Interviewer: The target is an HPt domain-containing protein from a Rhodospirillaceae bacterium: MASEPGPAIDLDHLGIYTQGNRDLELELLTMFLPNAQGYVDAMAEQAEVVHDSEAWWMSAHSLKGVSLGVGAGQLAELAEAAELLRDGAAHRRQEQIAALRSALERVRRFVAELG

The starting nanobody, numbered sequentially along its chain, is: QVQLVESGGGLVQAGDSLRLSCAASGRTFIFFLSGWFRQALGKEREFVAVIDWDGSITYYTDSVKGRFTISRDNAKNTVYLQMNSLKPEDTAVYYCARQLFFQIGKIRDEDEYNYWGQGTQVTVSS

Folding the sequences together gives this model.
Amino acid sequence: MASEPGPAIDLDHLGIYTQGNRDLELELLTMFLPNAQGYVDAMAEQAEVVHDSEAWWMSAHSLKGVSLGVGAGQLAELAEAAELLRDGAAHRRQEQIAALRSALERVRRFVAELG
Amino acid sequence: QVQLVESGGGLVQAGDSLRLSCAASGRTFIFFLSGWFRQALGKEREFVAVIDWDGSITYYTDSVKGRFTISRDNAKNTVYLQMNSLKPEDTAVYYCARQLFFQIGKIRDEDEYNYWGQGTQVTVSS
């Protein structure tokens, strides 16, 4: 289902935890980015060879959790879609990785402009 | 800024049950991994159980499987450890721990956890 993408990061959501403190927001997002990249990279390694659907699912599920936590709505939606591909065709997984990388780049740009 | 407070420890007899609670207070970031570790006198701290942000992923150390159940209530930002059929070897200080960002494959490693409670004593007499 196509939907209008929301902001890269929902700052109202993140503000629940940071109380609007910009330095804390940047600290959390700066820690988030390399960890989120790590999940996507792990999934990309599995996307080329369909032999460990549990590893794919765990990475996608974990990416969904941390994305929901920081308010990265698009990433969370794409990670949820990735969960559904745990037994899917390799080309579908590869397409999903491309989408995840693009969404992660949106977040990276948002964080760079925020700071 | 996150404070974890354990409760529910105490002195019980073998075969009894206890329920430990770990409440997070202050500014809480609830979408992450939560775990329980324990340290018996003279021993190194060891992994007991872990639960992920929505409960879909749980792991237990072998010695507690089938007896202990980890759960969470995200509305209360609280994680529970239900300990049934307690044995004297379960005697330990139990710590709750929390990880904001974690590496899969290291979720049982105490070094991955950044936030720790002060611990609650569980003593199981024979």

Designer: All structures and binding outcomes here are computed predictions, not experimental measurements.

Interviewer: The first trial changes the binder's aspartate 54 to histidine, serine 56 to threonine and isoleucine 104 to alanine. Harmful or helpful?

Designer: Very harmful, the prediction says, so the starting design remains our reference. There, Asp54 hydrogen-bonds to target His61, Ser56 rests against target Trp57 and His61, and Ile104 covers target Tyr39, Met58 and Ser59. The variant cannot be placed reliably, so I can only suspect a lost hydrogen bond or lost nonpolar surface.

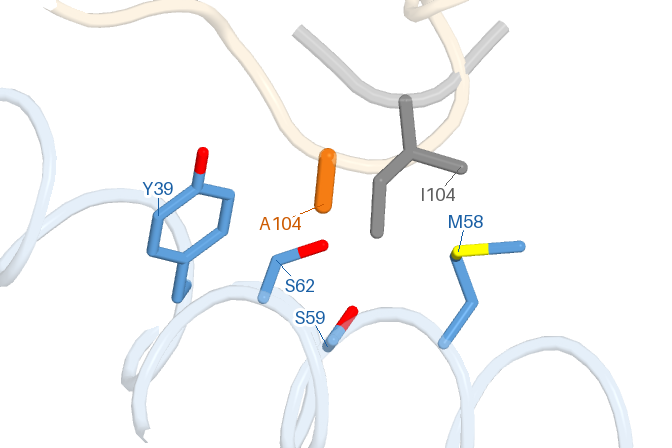
Isoleucine 104 to alanine, with the old side chain gray, the new one orange, and target Tyr39, Met58, Ser59 and Ser62 blue. Dashes in these pictures mark polar contacts in a single prediction; only those that persist from model to model count as bonds in the text.

Interviewer: Is binding up, down or flat after phenylalanine 31 to methionine and phenylalanine 101 to threonine?

Designer: Down, in the model. Binder position 31 lets go of target Leu68 and Gly69. Binder Phe101 lies against target Met31, Phe32, Asn35, Val66 and Val70, while threonine reaches only Asn35. A small polar residue probably fills that largely oily patch poorly, though either change could contribute.

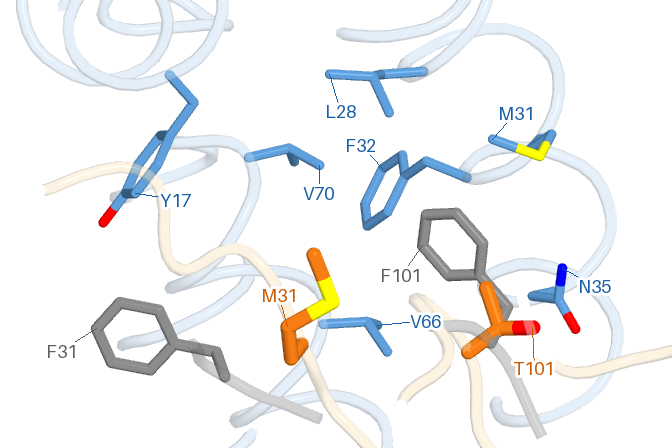
Phenylalanine 101 to threonine and phenylalanine 31 to methionine, with target Tyr17, Met31, Phe32, Asn35 and Val66.

Interviewer: Is binding preserved, improved or reduced following arginine 27 to serine and phenylalanine 102 to histidine?

Designer: Predicted to be roughly preserved, and the reference stays. Binder position 27 loses target Gln19. Position 102 keeps its hydrogen bond to target Tyr39 and adds one to Asn35. Both use the binder's backbone, which may explain why a different side chain is tolerated.

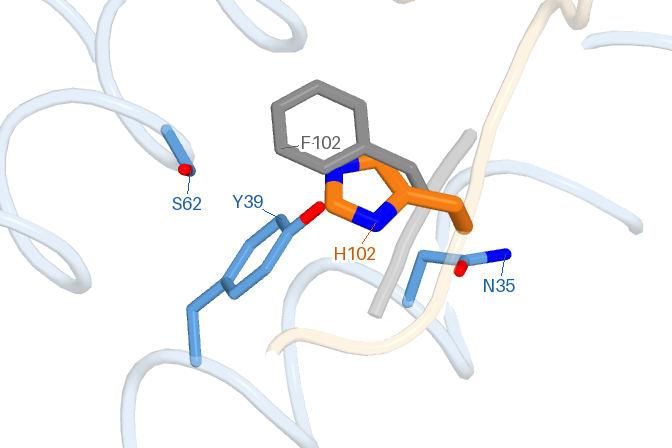
Phenylalanine 102 to histidine, beside target Asn35, Tyr39 and Ser62.

Interviewer: Do aspartate 54 to glutamate, serine 56 to proline and isoleucine 104 to valine strengthen or weaken the complex?

Designer: They weaken the modelled complex greatly. Binder positions 53 and 54 both lose their hydrogen bonds to target His61, which Pro56 only grazes. Val104 retains just target Tyr39. A longer acid and a rigid proline may distort the binder's CDR2 loop, which would explain why the unchanged Trp53 suffers too.

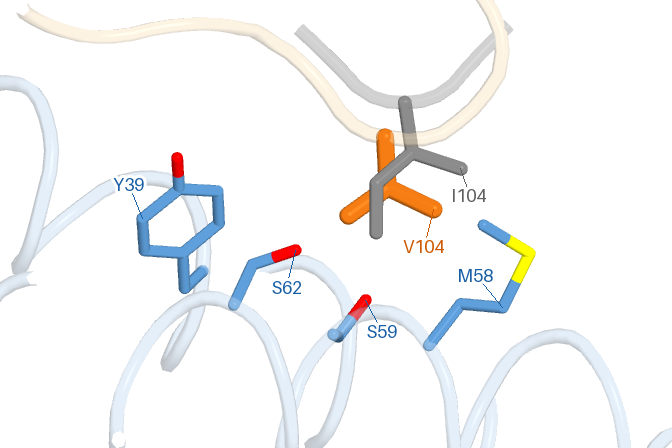
Isoleucine 104 to valine, with target Tyr39, Met58, Ser59 and Ser62.

Interviewer: Is the interaction likely to be reinforced by phenylalanine 31 to arginine and aspartate 52 to asparagine?

Designer: No, it is predicted to be severely undermined. In the reference, Phe31 meets target Leu68 and Gly69, and Asp52 hydrogen-bonds to target His61. Adding charge at a nonpolar contact and removing it at a polar one could both hurt, but there is no trustworthy pose to check.

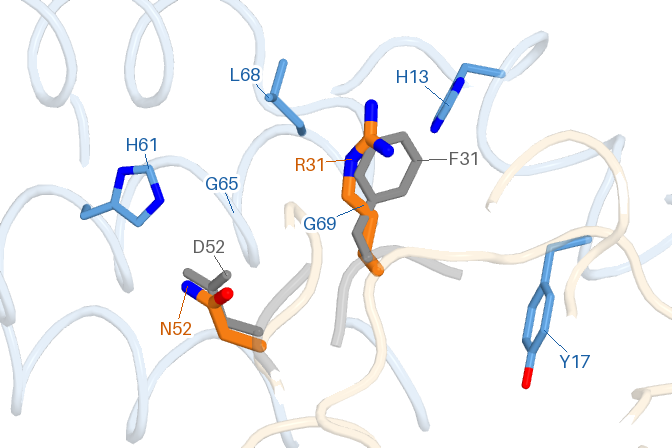
Phenylalanine 31 to arginine and aspartate 52 to asparagine, with target His61, Leu68 and Gly69.

Interviewer: Following serine 34 to alanine and isoleucine 104 to leucine, how does the binder compare with the reference?

Designer: It is expected to bind far better, and becomes the new reference. Leu104 keeps target Tyr39 and Met58 but drops Ser59, while binder position 34 has no lasting target contact before or after. Those contacts don't explain the gain. Leucine's branching might fit better, or alanine might settle the nanobody internally.

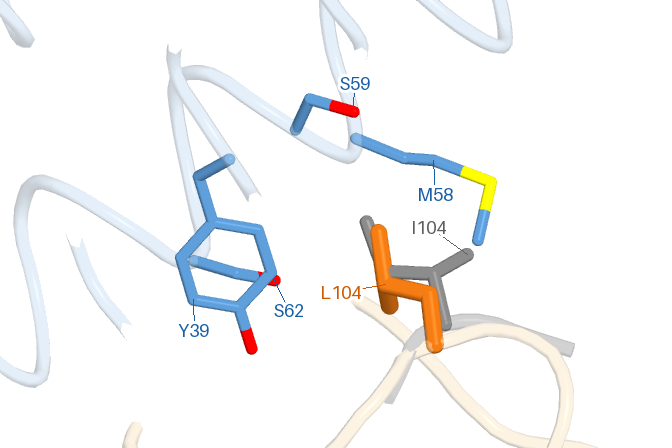
Isoleucine 104 to leucine, with target Tyr39, Met58, Ser59 and Ser62.

Interviewer: Are phenylalanine 29 to glycine and phenylalanine 102 to leucine harmful or helpful?

Designer: Neither, by the prediction, so they aren't carried forward. Binder Phe29 touches target Leu14, Tyr17, Leu28 and Gly69, whereas glycine merely brushes Tyr17. However, binder Ile30 picks up Tyr17 and Leu28, perhaps compensating. Leu102 keeps both backbone hydrogen bonds.

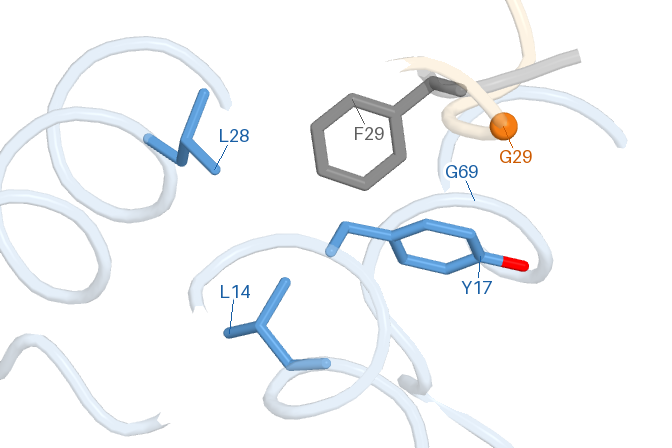
Phenylalanine 29 to glycine, with target Leu14, Tyr17, Leu28 and Gly69.

Interviewer: Up, down or flat after tryptophan 53 to threonine and phenylalanine 102 to leucine?

Designer: Computed binding is sharply down, with no dependable pose. Binder Trp53 normally hydrogen-bonds to the backbone and side chain of target His61, and lies along Lys64, Gly65 and Leu68. Threonine is too small to span that stretch of helix. Since Leu102 was tolerated in the previous trial, losing tryptophan is the likelier cause.

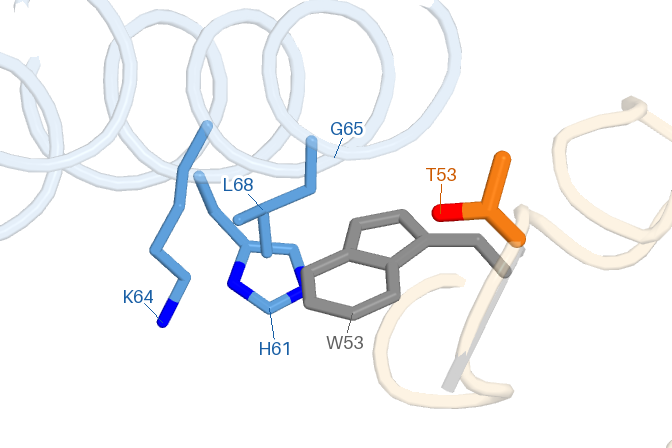
Tryptophan 53 to threonine, with target His61, Lys64, Gly65 and Leu68.

Interviewer: With phenylalanine 29 to leucine, phenylalanine 31 to arginine and aspartate 52 to arginine, is binding preserved, improved or reduced?

Designer: Greatly reduced, in the prediction. The binder gives up two rings near target Gly69, and an acidic partner of target His61 becomes long and positive. Both seem poor matches, but the placement is too uncertain to identify new contacts.

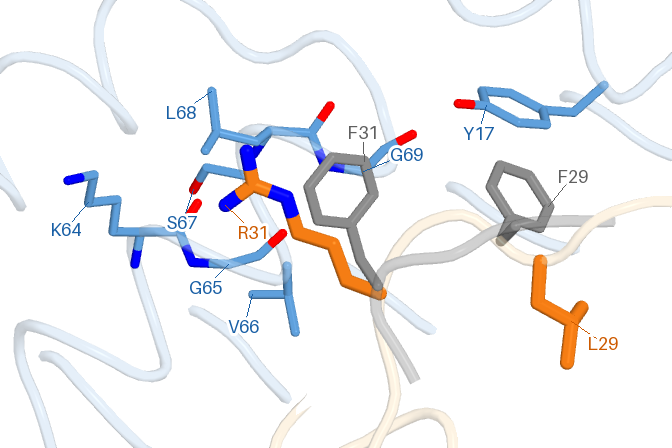
Phenylalanine 29 to leucine and phenylalanine 31 to arginine, overlaid on the reference pose near target Tyr17, Leu68 and Gly69.

Interviewer: Do phenylalanine 101 to tyrosine and leucine 104 to valine strengthen or weaken the complex?

Designer: They weaken it substantially in the model. Tyr101 keeps target Asn35 and Val66 but loses Leu28, Met31, Phe32 and Val70, and Val104 makes no consistent contact. The hydroxyl may be unwelcome in that oily patch, and valine may be too short.

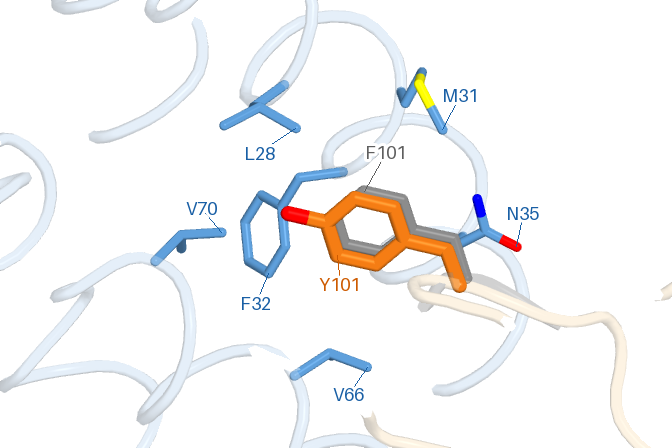
Phenylalanine 101 to tyrosine, with target Leu28, Met31, Phe32, Asn35, Val66 and Val70.

Interviewer: Are serine 56 to arginine and leucine 104 to glutamine likely to reinforce the interaction?

Designer: No, they are expected to undermine it badly. Arg56 still sits against target Trp57 and His61, but Gln104 loses target Tyr39 and only skims Gln46, Met58 and Ser59. A polar amide probably replaces leucine poorly, though arginine's charge could also cost something.

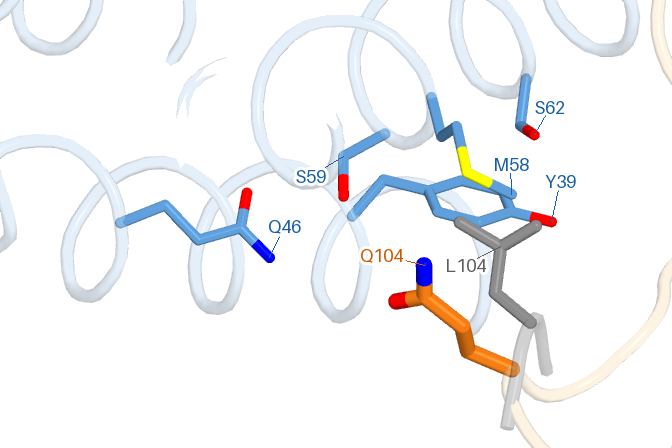
Leucine 104 to glutamine, with target Tyr39, Gln46, Met58 and Ser59.

Interviewer: How does the binder compare after aspartate 52 to threonine, isoleucine 57 to phenylalanine and leucine 104 to histidine?

Designer: Its predicted binding is far worse than the reference's. Binder Ile57 ordinarily nestles against target Trp57, Met58 and His61, where a ring might be crowded. The acid facing His61 and the leucine facing target Tyr39 disappear too. Without a credible pose, the cause stays open.

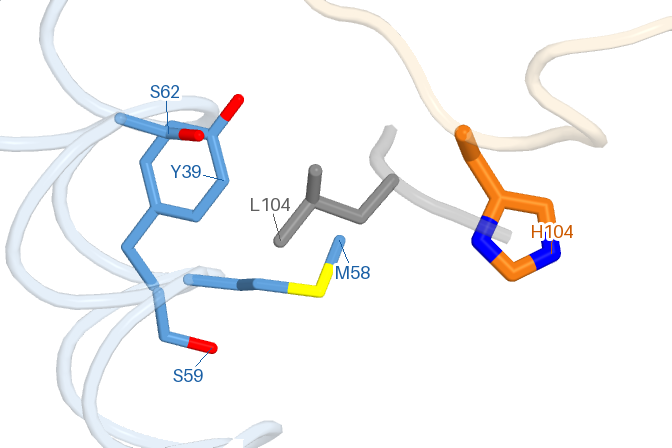
Leucine 104 to histidine, overlaid on the reference pose near target Tyr39, Met58 and Ser62.

Interviewer: Isoleucine 57 to threonine with phenylalanine 102 to leucine: harmful or helpful?

Designer: Very harmful, according to the model. Thr57 hardly reaches target Trp57 and loses Met58 and His61. Binder Ser56 trades its packing for a hydrogen bond to His61, and Leu102 loses the backbone bond to target Asn35. Given leucine's earlier tolerance there, I suspect the smaller, more polar residue at 57.

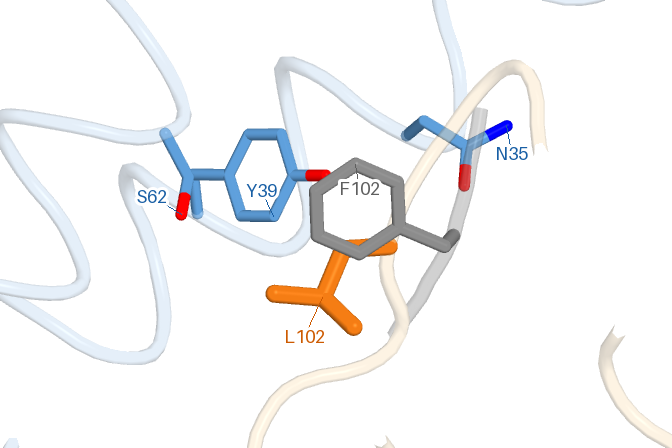
Phenylalanine 102 to leucine, beside target Asn35, Tyr39 and Ser62.

Interviewer: Is binding up, down or flat after phenylalanine 29 to glutamine and phenylalanine 101 to tyrosine?

Designer: Far down, as computed. Gln29 retains only target Tyr17. Tyr101 hydrogen-bonds to the backbone of target Leu28 but loses Val70. Binder Phe31 also leaves its patch, while binder Phe32 gains target Gly65, Val66 and Gly69. That suggests a shifted interface whose new contacts don't repay the losses.

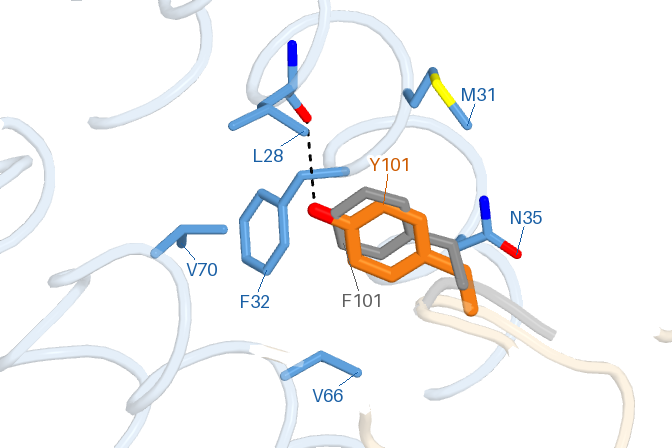
Phenylalanine 101 to tyrosine, among target Leu28, Met31, Phe32, Asn35, Val66 and Val70.

Interviewer: Is binding preserved, improved or reduced by isoleucine 57 to valine and phenylalanine 102 to arginine?

Designer: Heavily reduced, the model predicts. Val57 keeps target Trp57 and Met58 but loses His61, and Arg102 keeps only the backbone bond to target Tyr39. Binder Arg27 and Phe31 lose their contacts as well, so the effect seems to spread across the interface. Neither change can be singled out.

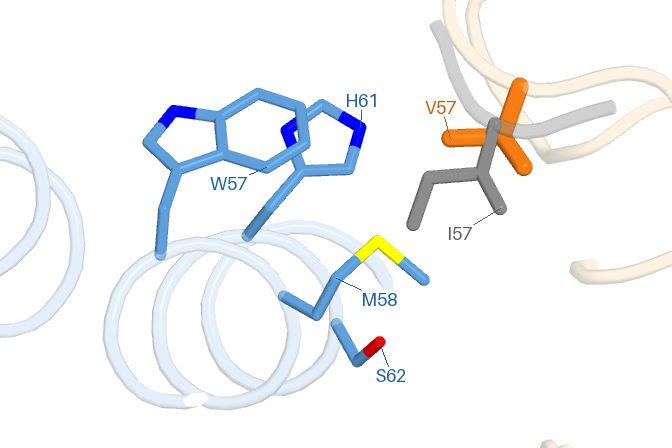
Isoleucine 57 to valine, with target Trp57, Met58, His61 and Ser62.

Interviewer: Do phenylalanine 31 to tyrosine, phenylalanine 102 to tyrosine and aspartate 109 to glutamate strengthen or weaken the complex?

Designer: They strengthen the predicted complex, and this becomes the reference. Tyr31 still meets target Leu68 and Gly69, Tyr102 keeps its backbone bonds to target Asn35 and Tyr39, and binder position 109 has no persistent target contact either way. The tyrosines preserve the rings while adding polar tips, but these unchanged contacts don't reveal which change helps, or why.

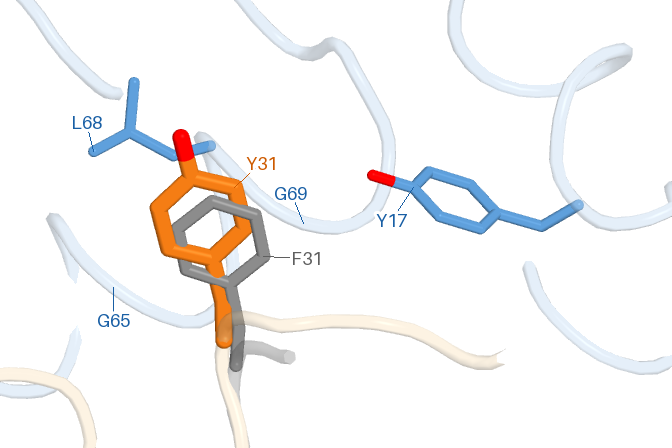
Phenylalanine 31 to tyrosine, with target Tyr17, Gly65, Leu68 and Gly69.

Interviewer: Is the interaction likely to be reinforced by tryptophan 53 to lysine and leucine 104 to glutamine?

Designer: No, the prediction has it severely undermined, and no convincing pose emerges. In the reference, Trp53 lies along the target helix from His61 to Leu68, and Leu104 touches target Tyr39, Met58 and Ser62. Flexible, polar replacements probably reproduce neither surface.

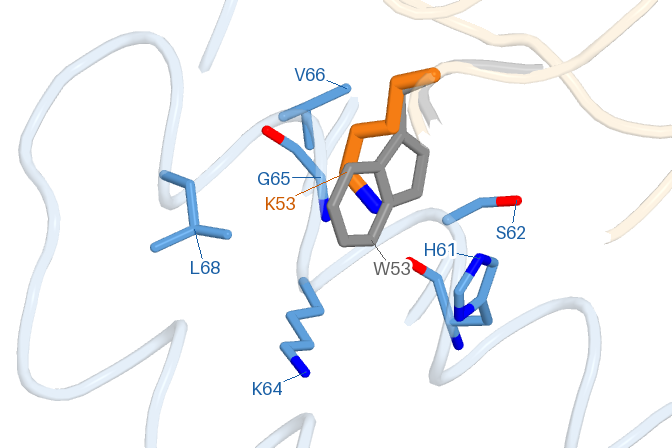
Tryptophan 53 to lysine, overlaid on the reference pose near target His61, Lys64, Gly65 and Leu68.

Interviewer: Which design comes out best overall?

Designer: The one carrying serine 34 to alanine, isoleucine 104 to leucine, phenylalanines 31 and 102 to tyrosine, and aspartate 109 to glutamate. It is predicted to bind far better than the start, with a confidently modelled interface.

Its sequence is: QVQLVESGGGLVQAGDSLRLSCAASGRTFIYFLAGWFRQALGKEREFVAVIDWDGSITYYTDSVKGRFTISRDNAKNTVYLQMNSLKPEDTAVYYCARQLFYQLGKIREEDEYNYWGQGTQVTVSS

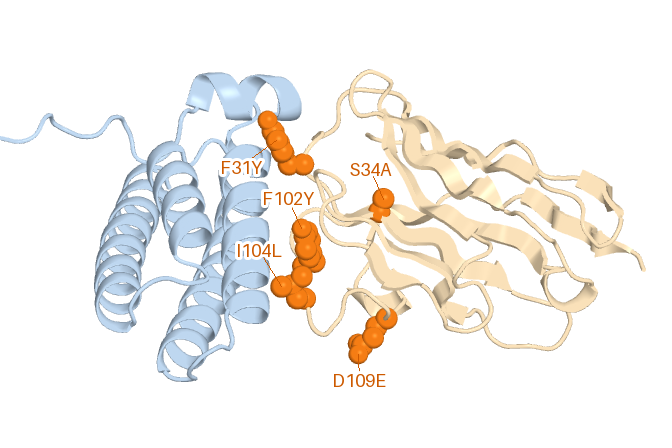
The whole final complex, with the target pale blue, the binder pale orange and side chains that differ from the start as orange spheres.

Interviewer: What does this target want from a binder?

Designer: The changes all come in groups, so preferences at single positions are inferences. Around target His61, the predictions favor hydrogen bonds from binder Asp52, Trp53 and Asp54, with tryptophan's broad ring along the helix and nonpolar Ile57 against target Trp57 and Met58. They favor Phe101 in the oily patch around target Phe32 and Val66, Leu104 against target Tyr39 and Met58, and an aromatic residue at binder position 31 over target Leu68 and Gly69.

Binder positions 27, 29 and 102 look more forgiving, though not every variant there fares well, and 102 should keep its backbone hydrogen bonds. The predictions disfavor designs that replace the partners of His61, put arginine at 31, add a hydroxyl at 101, or make 57 or 104 smaller or more polar.